# Reading a minibinder's interface with a STAS domain

A lone tyrosine is the only aromatic residue in a largely helical site on the target, a STAS domain-containing protein from Comamonadaceae. The rest of the site mixes leucines and small side chains with several charged ones. Facing it is a 67-residue minibinder. Every structure and outcome here is a computed prediction, and none comes from an experiment.

Target sequence: MVVAAAARLPQQLTLNEAVQTLEQLGTALATQTAPTLQIDASGLEVCDSSAVAVLLELRRRMLAQGKTLQVTHIPQRLRDLVGLYGMSELLPG

Starting binder: SEWELFKKKAKGNPRAQAFLELLYRVFGGDEELVVEFIEKLAKALESGNKEKADEEFVEVYEVLFKQ

Computed backbone of the complex, before any changes:
């Protein structure tokens, strides 16, 4: 029986959850074997700019391993924050 | 260094200190990445987009840059 941890953003990702979320997603992403790793943002309801910091650090870690990171179902608030900081590399493209 | 300046400006403000410490942990102890992120936050807020930014981040921005 194969149990893969889903790499999903939590319902709330603010500064208080940032380190825990980074660690949990890092673990979940390690179970994925595809060359493009997936994070599902569909469950994210509350976030602040620390969500951008978490995604940026995860992307940096994956690129250092020769892998790419894709975030799917990005809610508008997170998309707006990414745009605010000029972090377009986090958007699908 | 800019990191040391931020830490000095955050002295006496527990929220700003916690902000710097948590970002330091997120970025794996890489102070240059923390500084880069904070400067992008500052640039966004200075461009007049405060309505899109988080209140907690605006408070810390004022502590770190409003001198």
């Amino acid at each position: 029986m194969v149990v893969a941890a889903a790499a999903r953003l939590p319902q709330q990702l603010t500064l208080n959850e940032a380190v825990q979320t980074l660690e949990q997603l890092g673990t979940a992403l390690a179970t994925q074997t595809a060359p493009t790793l997936q994070i599902d943002a569909s469950g994210l309801e509350v976030c602040d700019s620390s969500a951008v910091a978490v995604l940026l650090e995860l992307r940096r870690r994956m690129l250092a391993q020769g892998k790419t990171l894709q975030v799917t179902h990005i809610p508008q608030r997170l998309r707006d924050l990414v745009g605010l900081y000029g972090m377009s590399e986090l958007l699908p493209g | 260094s800019e990191w040391e300046l931020f830490k000095k400006k955050a002295k006496g403000n527990p929220r700003a200190q916690a902000f710097l410490e948590l970002l330091y942990r997120v970025f794996g102890g890489d102070e240059e990445l923390v500084v880069e992120f904070i400067e992008k936050l500052a640039k966004a807020l200075e461009s007049g987009n405060k309505e899109k930014a988080d209140e907690e981040f605006v408070e810390v921005y004022e502590v770190l840059f409003k001198q």

Substitutions are always in the binder. Each variant is compared with its parent, the best design so far.

## The target's Leu84 and Ser49

Binder Ala44 rests against target Leu84, and binder Phe57 against target Ser49. Suppose A44F and F57Q were present. Would the predicted binding be poorer?

Yes, far poorer. Both positions keep their partners, and Gln57 adds a hydrogen bond to target Ser49, but binder Phe19, Val26 and Asn49 each lose a contact. The pair may disturb how the binder sits.

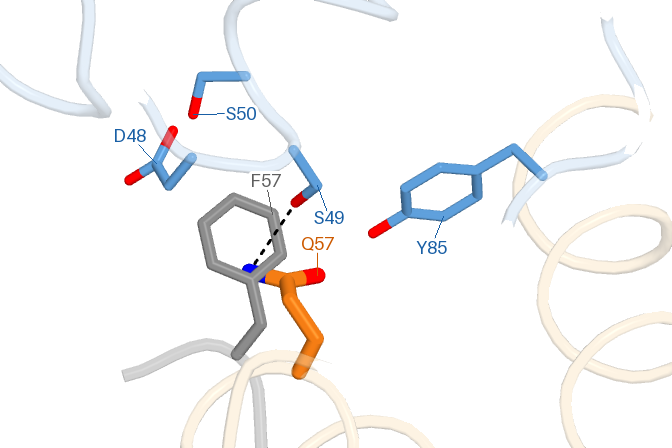
F57Q beside target Asp48, Ser49, Ser50 and Tyr85, with the old side chain gray, the new one orange and target residues blue. The close-ups each come from a single predicted structure, whose polar contacts are dashed; the text counts only contacts that most of the models share.

Binder Ala44 and Asn49 share target Leu84. Does A44F with N49M tend to improve or spoil binding?

It is predicted to spoil it badly, and the variant has no reliable placement on the target. Both A44F variants fare poorly, hinting that a ring is too bulky here, though neither isolates it.

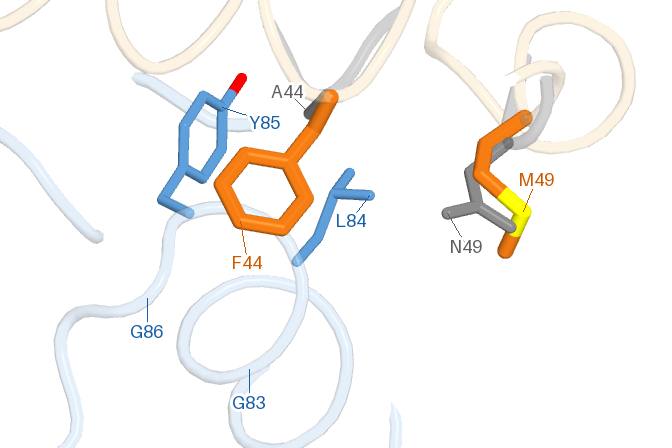
A44F and N49M, laid onto the parent's pose, near target Leu84 and Tyr85.

## The face around the target's Ala53

Binder Leu23 grazes target Leu15 and Ala53, while binder Phe37 covers target Val52 and Ala53. The variant with L23I and F37R binds about as well as the parent: true or false?

False; it is predicted to bind far worse, with no dependable bound arrangement. A plausible cause is that arginine brings a charge onto a nonpolar patch.

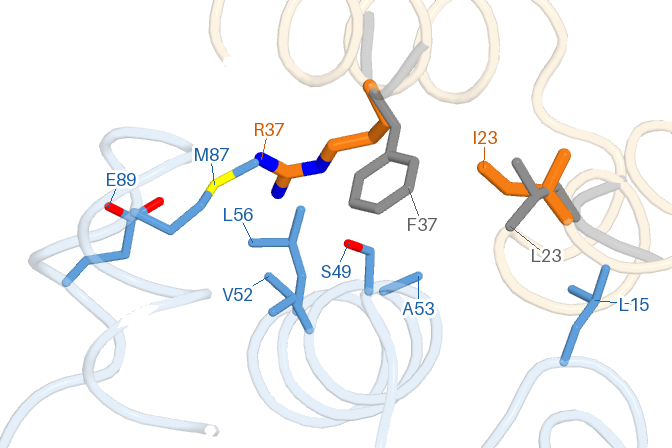
F37R and L23I, laid onto the parent's pose, near target Leu15, Val52, Ala53 and Leu56.

Binder Phe27 lies against target Ala53 and Glu57, and binder Leu41 against target Tyr85, the lone tyrosine. With F27K and L41W, would this be a poorer binder?

Yes, a much poorer one in the prediction, and its position is uncertain. Losing a flat packing surface at binder position 27 or crowding position 41 could each be responsible.

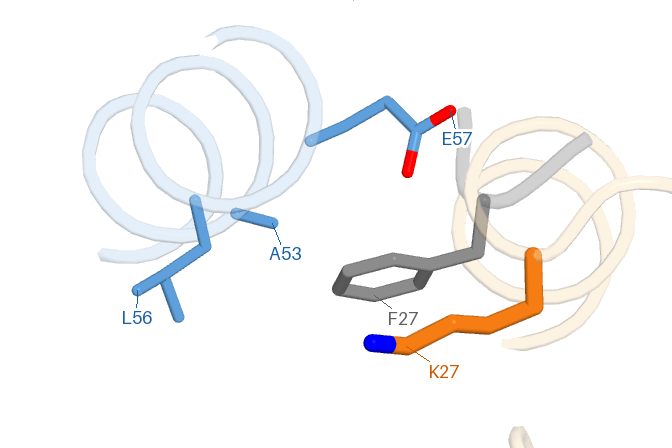
F27K with target Ala53, Leu56 and Glu57.

Binder Arg25 touches target Val19, close to where binder Phe27 meets target Ala53 and Glu57. Do R25T and F27K together help or harm binding?

They greatly harm predicted binding, and no convincing complex emerges. Lysine might seem a natural partner for target Glu57, but the two F27K variants suggest, without proving, that the ring's packing matters more.

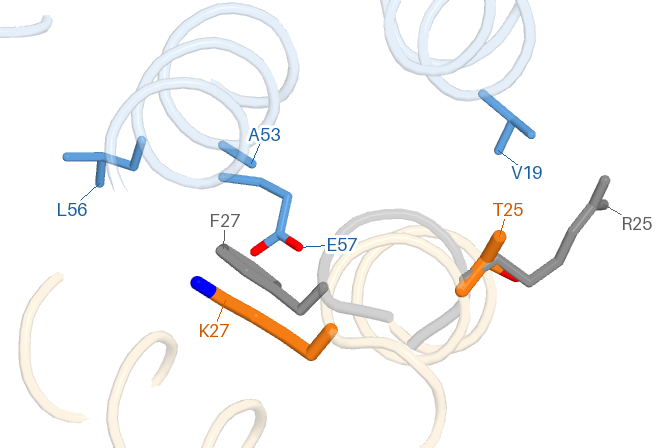
F27K and R25T with target Val19, Ala53, Leu56 and Glu57.

## From the target's Asp48 to its Leu15 helix

Binder Leu41 contacts target Tyr85, and binder Phe57 contacts target Ser49. Is it true that L41Y with F57K leaves binding about equal to the parent's?

No; modelled binding is far worse. Binder Tyr41 still meets target Tyr85, and binder Lys57 forms a salt bridge with target Asp48. An exposed ion pair may repay little of the lost nonpolar burial, or the larger tyrosine may fit poorly.

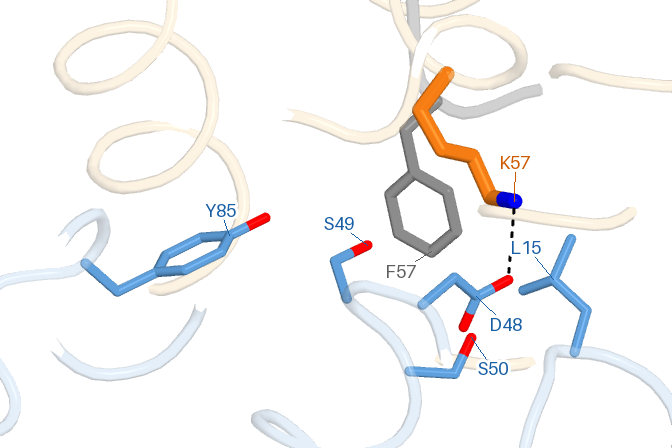
F57K with target Asp48, Ser49, Ser50 and Tyr85.

Binder Leu23 only brushes target Leu15 and Ala53, and binder Asn49 leans on target Leu84. Would you expect L23I with N49W to improve or spoil binding?

In the prediction it seems to do neither, so the parent stays. Binder Ile23 settles against target Leu15 and Ser50, and binder Trp49 keeps the contact with target Leu84. This apparent tolerance of L23I points to F37R as the likelier problem in their earlier pairing.

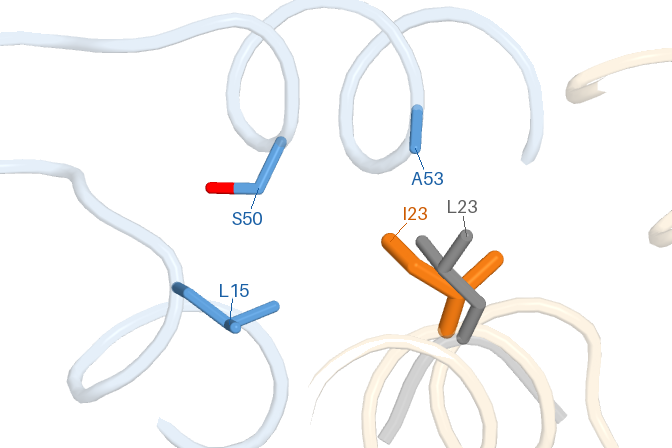
L23I with target Leu15, Ser50 and Ala53.

Binder Val26 nestles among target Ala18, Ala53 and Val54, and binder Asn49 touches target Leu84. Suppose V26Q and N49V were present. Would binding suffer?

Yes, predicted binding suffers severely, and the binder cannot be placed with confidence. Since binder position 49 can accept even tryptophan, the likelier cause is a long, polar glutamine in a small nonpolar hollow.

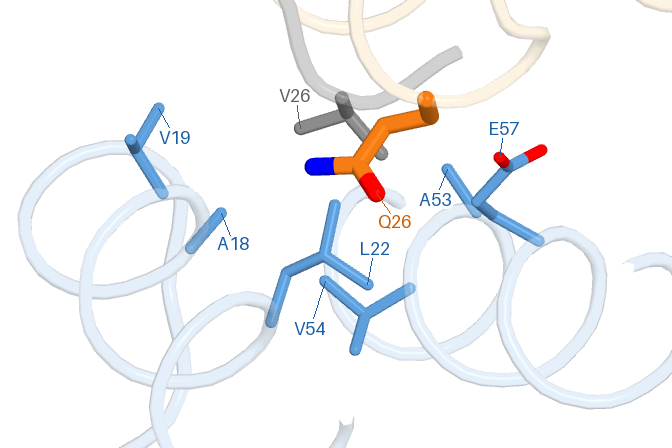
V26Q among target Ala18, Val19, Ala53 and Val54.

Binder Phe37 covers target Val52 and Ala53, while binder Glu56 sits near the like charge of target Asp48. The variant with F37M and E56D matches the parent: true or false?

False; its computed binding is far weaker. Binder Met37 touches target Met87 instead, binder Val26 loses its three original partners, and binder Asp56 remains near the same negative charge. The ring may be needed to seat the middle of the interface.

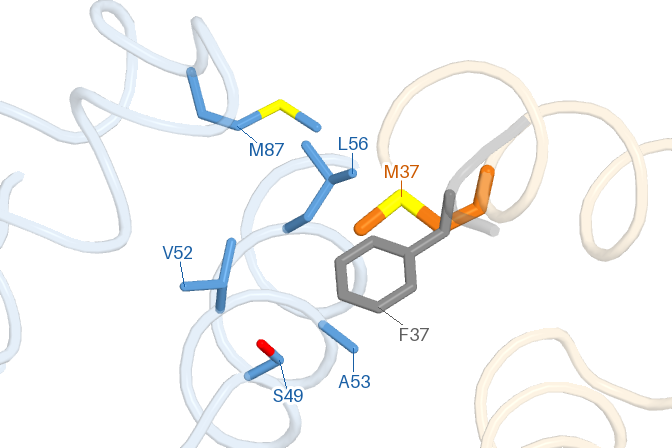
F37M with target Val52, Ala53, Leu56 and Met87.

## The target's Arg77 to Tyr85 helix and its surroundings

Binder Lys40 lies along target Met87, and binder Phe57 against target Ser49. Does K40Y with F57L tend to strengthen or weaken binding?

It is predicted to weaken it greatly. Binder Tyr40 keeps target Met87, but binder Leu57 turns to target Tyr85 and binder Phe37 loses target Val52. Shifted packing may be the cost, though neither substitution can be singled out.

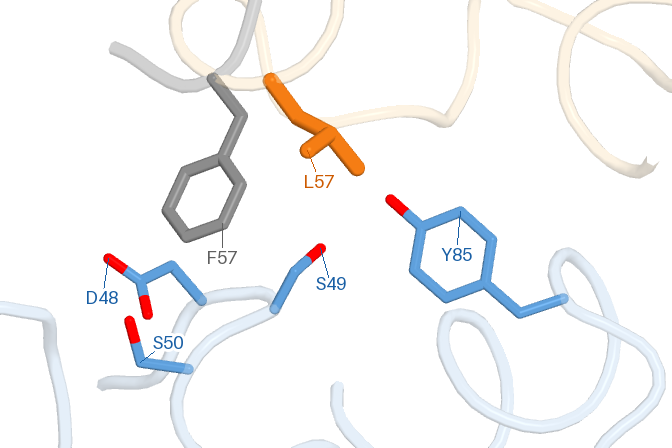
F57L with target Asp48, Ser49, So50 and Tyr85.

Binder Ala18 has no lasting contact, and binder Ala53, in a loop, scarcely reaches target Arg77 and Leu84. With A18R and A53F, binding stays about the same: true or false?

False; the variant is predicted to bind better and becomes the parent. Binder Phe53 presses against target Leu84 and Tyr85, while binder Arg18 just reaches target Asn16. Binder Phe37 and Lys52 also gain contacts with target Tyr85 and Leu84, respectively. The new ring plausibly fills space that alanine leaves empty, although the gain belongs to the pair.

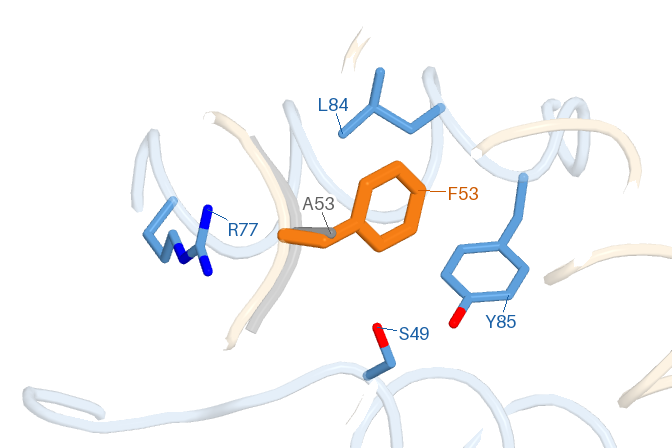
A53F with target Ser49, Arg77, Leu84 and Tyr85.

In this parent, binder Phe27 meets target Ala53 and Glu57, and binder Phe57 spans target Asp48, Ser49 and Ser50. Would F27H with F57N make a poorer binder?

Yes, a far poorer one by prediction, with no trustworthy bound structure. Both substitutions exchange a hydrophobic ring for a smaller, more polar group, probably burying less nonpolar surface.

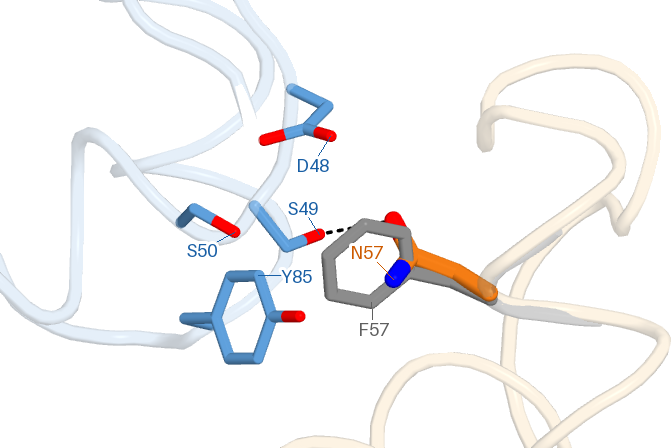
F57N with target Asp48, Ser49, Ser50 and Tyr85.

Binder Val26 touches target Ala18, Val19, Ala53 and Val54, and binder Leu41 touches target Tyr85. Do V26I and L41K improve or spoil binding?

They sharply spoil modelled binding. Binder Ile26 keeps only target Ala18 and Ala53. Binder Lys41 hydrogen-bonds to target Ser49 and Tyr85, but the backbone hydrogen bond between binder Lys52 and target Arg77 disappears. The new bonds may not repay the cost of taking lysine's charge out of water.

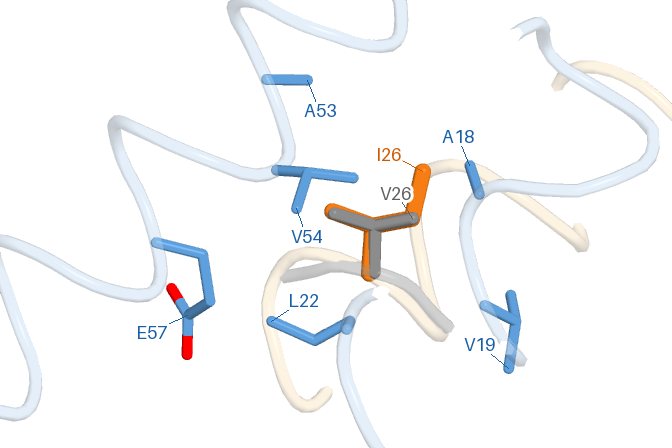
V26I among target Ala18, Val19, Ala53 and Val54.

Binder Lys40 rests on target Met87, while binder Lys52 touches target Leu84 and makes that backbone bond to target Arg77. Is it true that a variant with K40R and K52V binds about as well as the parent?

No; it is predicted to bind better, and both substitutions are carried forward. Binder Arg40 lies against target Tyr85 and hydrogen-bonds to its backbone. Binder Val52 keeps the backbone bond and fits against target Asp80, Leu81 and Leu84. Nearby, binder Phe53 trades target Tyr85 for Leu81, and binder Asp54 gains a hydrogen bond to target Ser49. Compact valine probably suits the leucine surface, while arginine is a good donor for backbone oxygens; either could contribute.

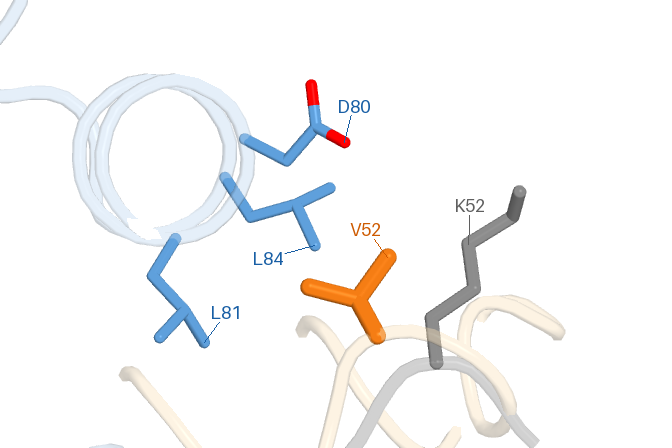
K52V with target Asp80, Leu81 and Leu84.

## The binder's loop and the helices around it

Binder Lys43 and Ser47, in the third helix, make no persistent contact with the target. Suppose the variant carries K43R and S47A. Is it true or false that it binds about equally to the parent?

False; it is predicted to bind worse. Neither new side chain engages the target, so direct contacts do not explain this. The effect may be indirect, since binder Phe53 loses target Leu81 and binder Asp54 loses its bond to the backbone of target Ser49.

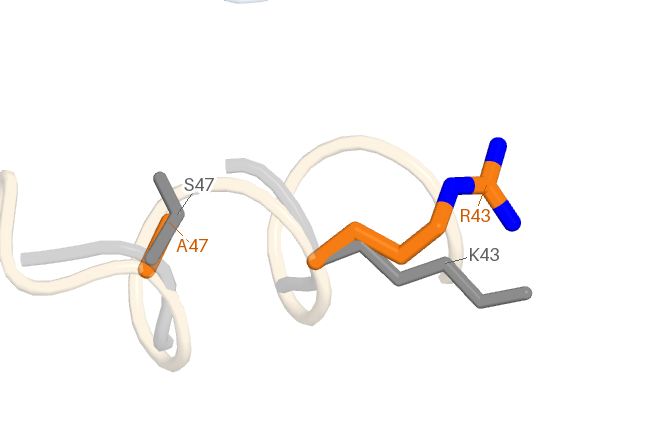
K43R and S47A, with no target residue close enough to be drawn.

Binder Val26 now touches target Ala18, Val19 and Ala53, and binder Glu56 remains near target Asp48. With V26I and E56N, would binding be poorer?

Yes, predicted binding is poorer. Binder Asn56 removes the like-charge pairing but finds no steady partner. Binder Ile26 exchanges target Val19 for Leu22, and binder Asp54 loses its hydrogen bonds to target Ser49. Both V26I variants lose ground, so even one extra carbon may be unwelcome, though it is never tested alone.

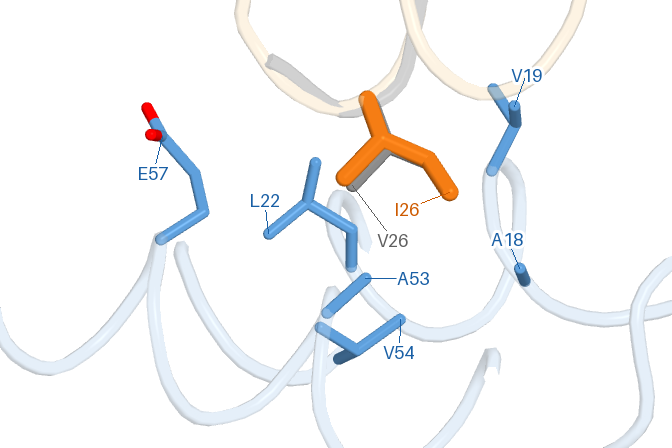
V26I among target Ala18, Val19, Leu22 and Ala53.

Binder Asn49 touches target Leu84, and binder Val52 lies against target Asp80, Leu81 and Leu84. Does N49H with V52E tend to help or hurt?

It hurts computed binding. Binder His49 and Glu52 both touch target Leu84, and the backbone bond to target Arg77 survives, but position 52 loses target Asp80 and Leu81. Binder Asp54 again loses its bonds to target Ser49. Glutamate probably sits badly beside an aspartate and a leucine patch.

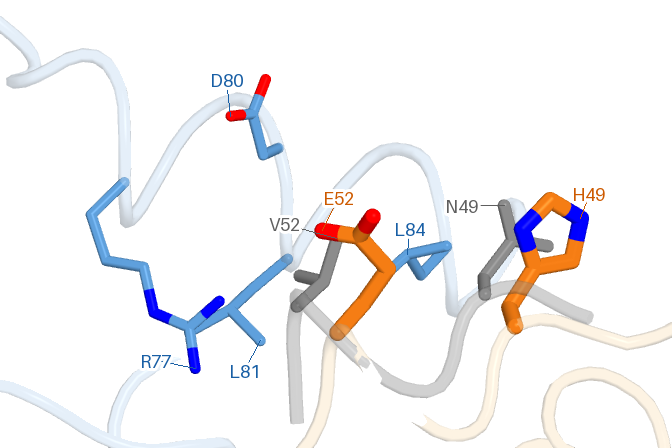
V52E and N49H with target Arg77, Asp80, Leu81 and Leu84.

Binder Leu22 meets target Leu15, and binder Asn49 meets target Leu84. The variant with L22V and N49H binds about as well as the parent: true or false?

True, the two are predicted to bind about equally, and the parent is kept. Both new residues retain their partners, although binder Val26 loses target Val19. Histidine's apparent tolerance here makes V52E the likelier cause of the previous decline.

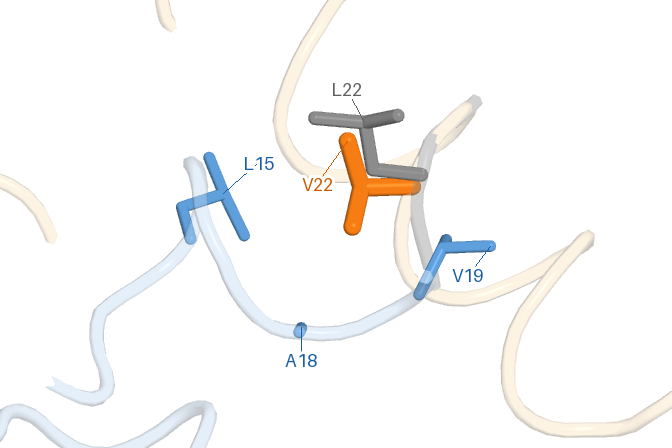
L22V with target Leu15, Ala18 and Val19.

## The whole interface

The best design carries A18R, K40R, K52V and A53F. It is predicted to bind far better than the starting binder, and its interface is modelled with confidence.

Final binder: SEWELFKKKAKGNPRAQRFLELLYRVFGGDEELVVEFIERLAKALESGNKEVFDEEFVEVYEVLFKQ

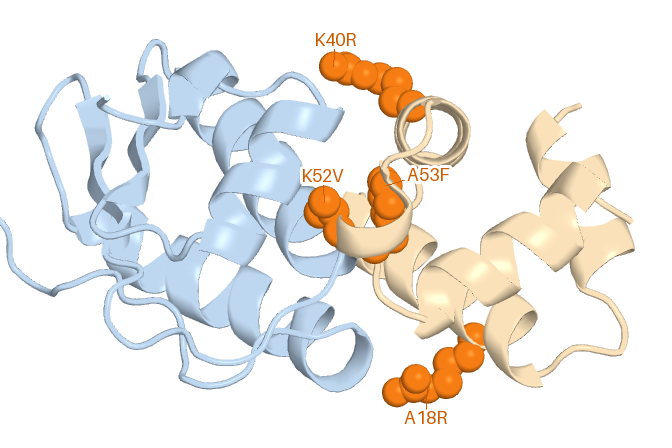
The final complex, with the target pale blue, the binder pale orange and the side chains that differ from the start as orange spheres.

The predictions favor a nonpolar center over target Ala53, with a small branched valine at binder position 26 and aromatic rings at 27 and 37. On either side, binder Phe19 and Leu22 cover target Leu15, while binder Leu41 and the small Ala44 meet target Tyr85 and Leu84. They also favor keeping binder Phe57: every variant replacing it fares far worse, although it is not among the final design's steady contacts.

Both predicted gains pair a hydrophobic loop residue with an arginine. Binder Val52 and Phe53 cover target Leu81 and Leu84, while binder Arg18 and Arg40 hydrogen-bond to target Asn16 and the backbone of target Tyr85. The bonds from binder Asp54 to target Ser49 appear worth preserving, whereas binder positions 22, 23 and 49 allow some variety.

Because substitutions always come in pairs, advice on any one position remains an inference. On that basis, the predictions disfavor polar or charged side chains at binder positions 26, 27, 37, 41 and 57, added bulk at 26, 41 and 44, and an acid at 52. A new salt bridge or hydrogen bond should not be expected to make up for lost nonpolar packing.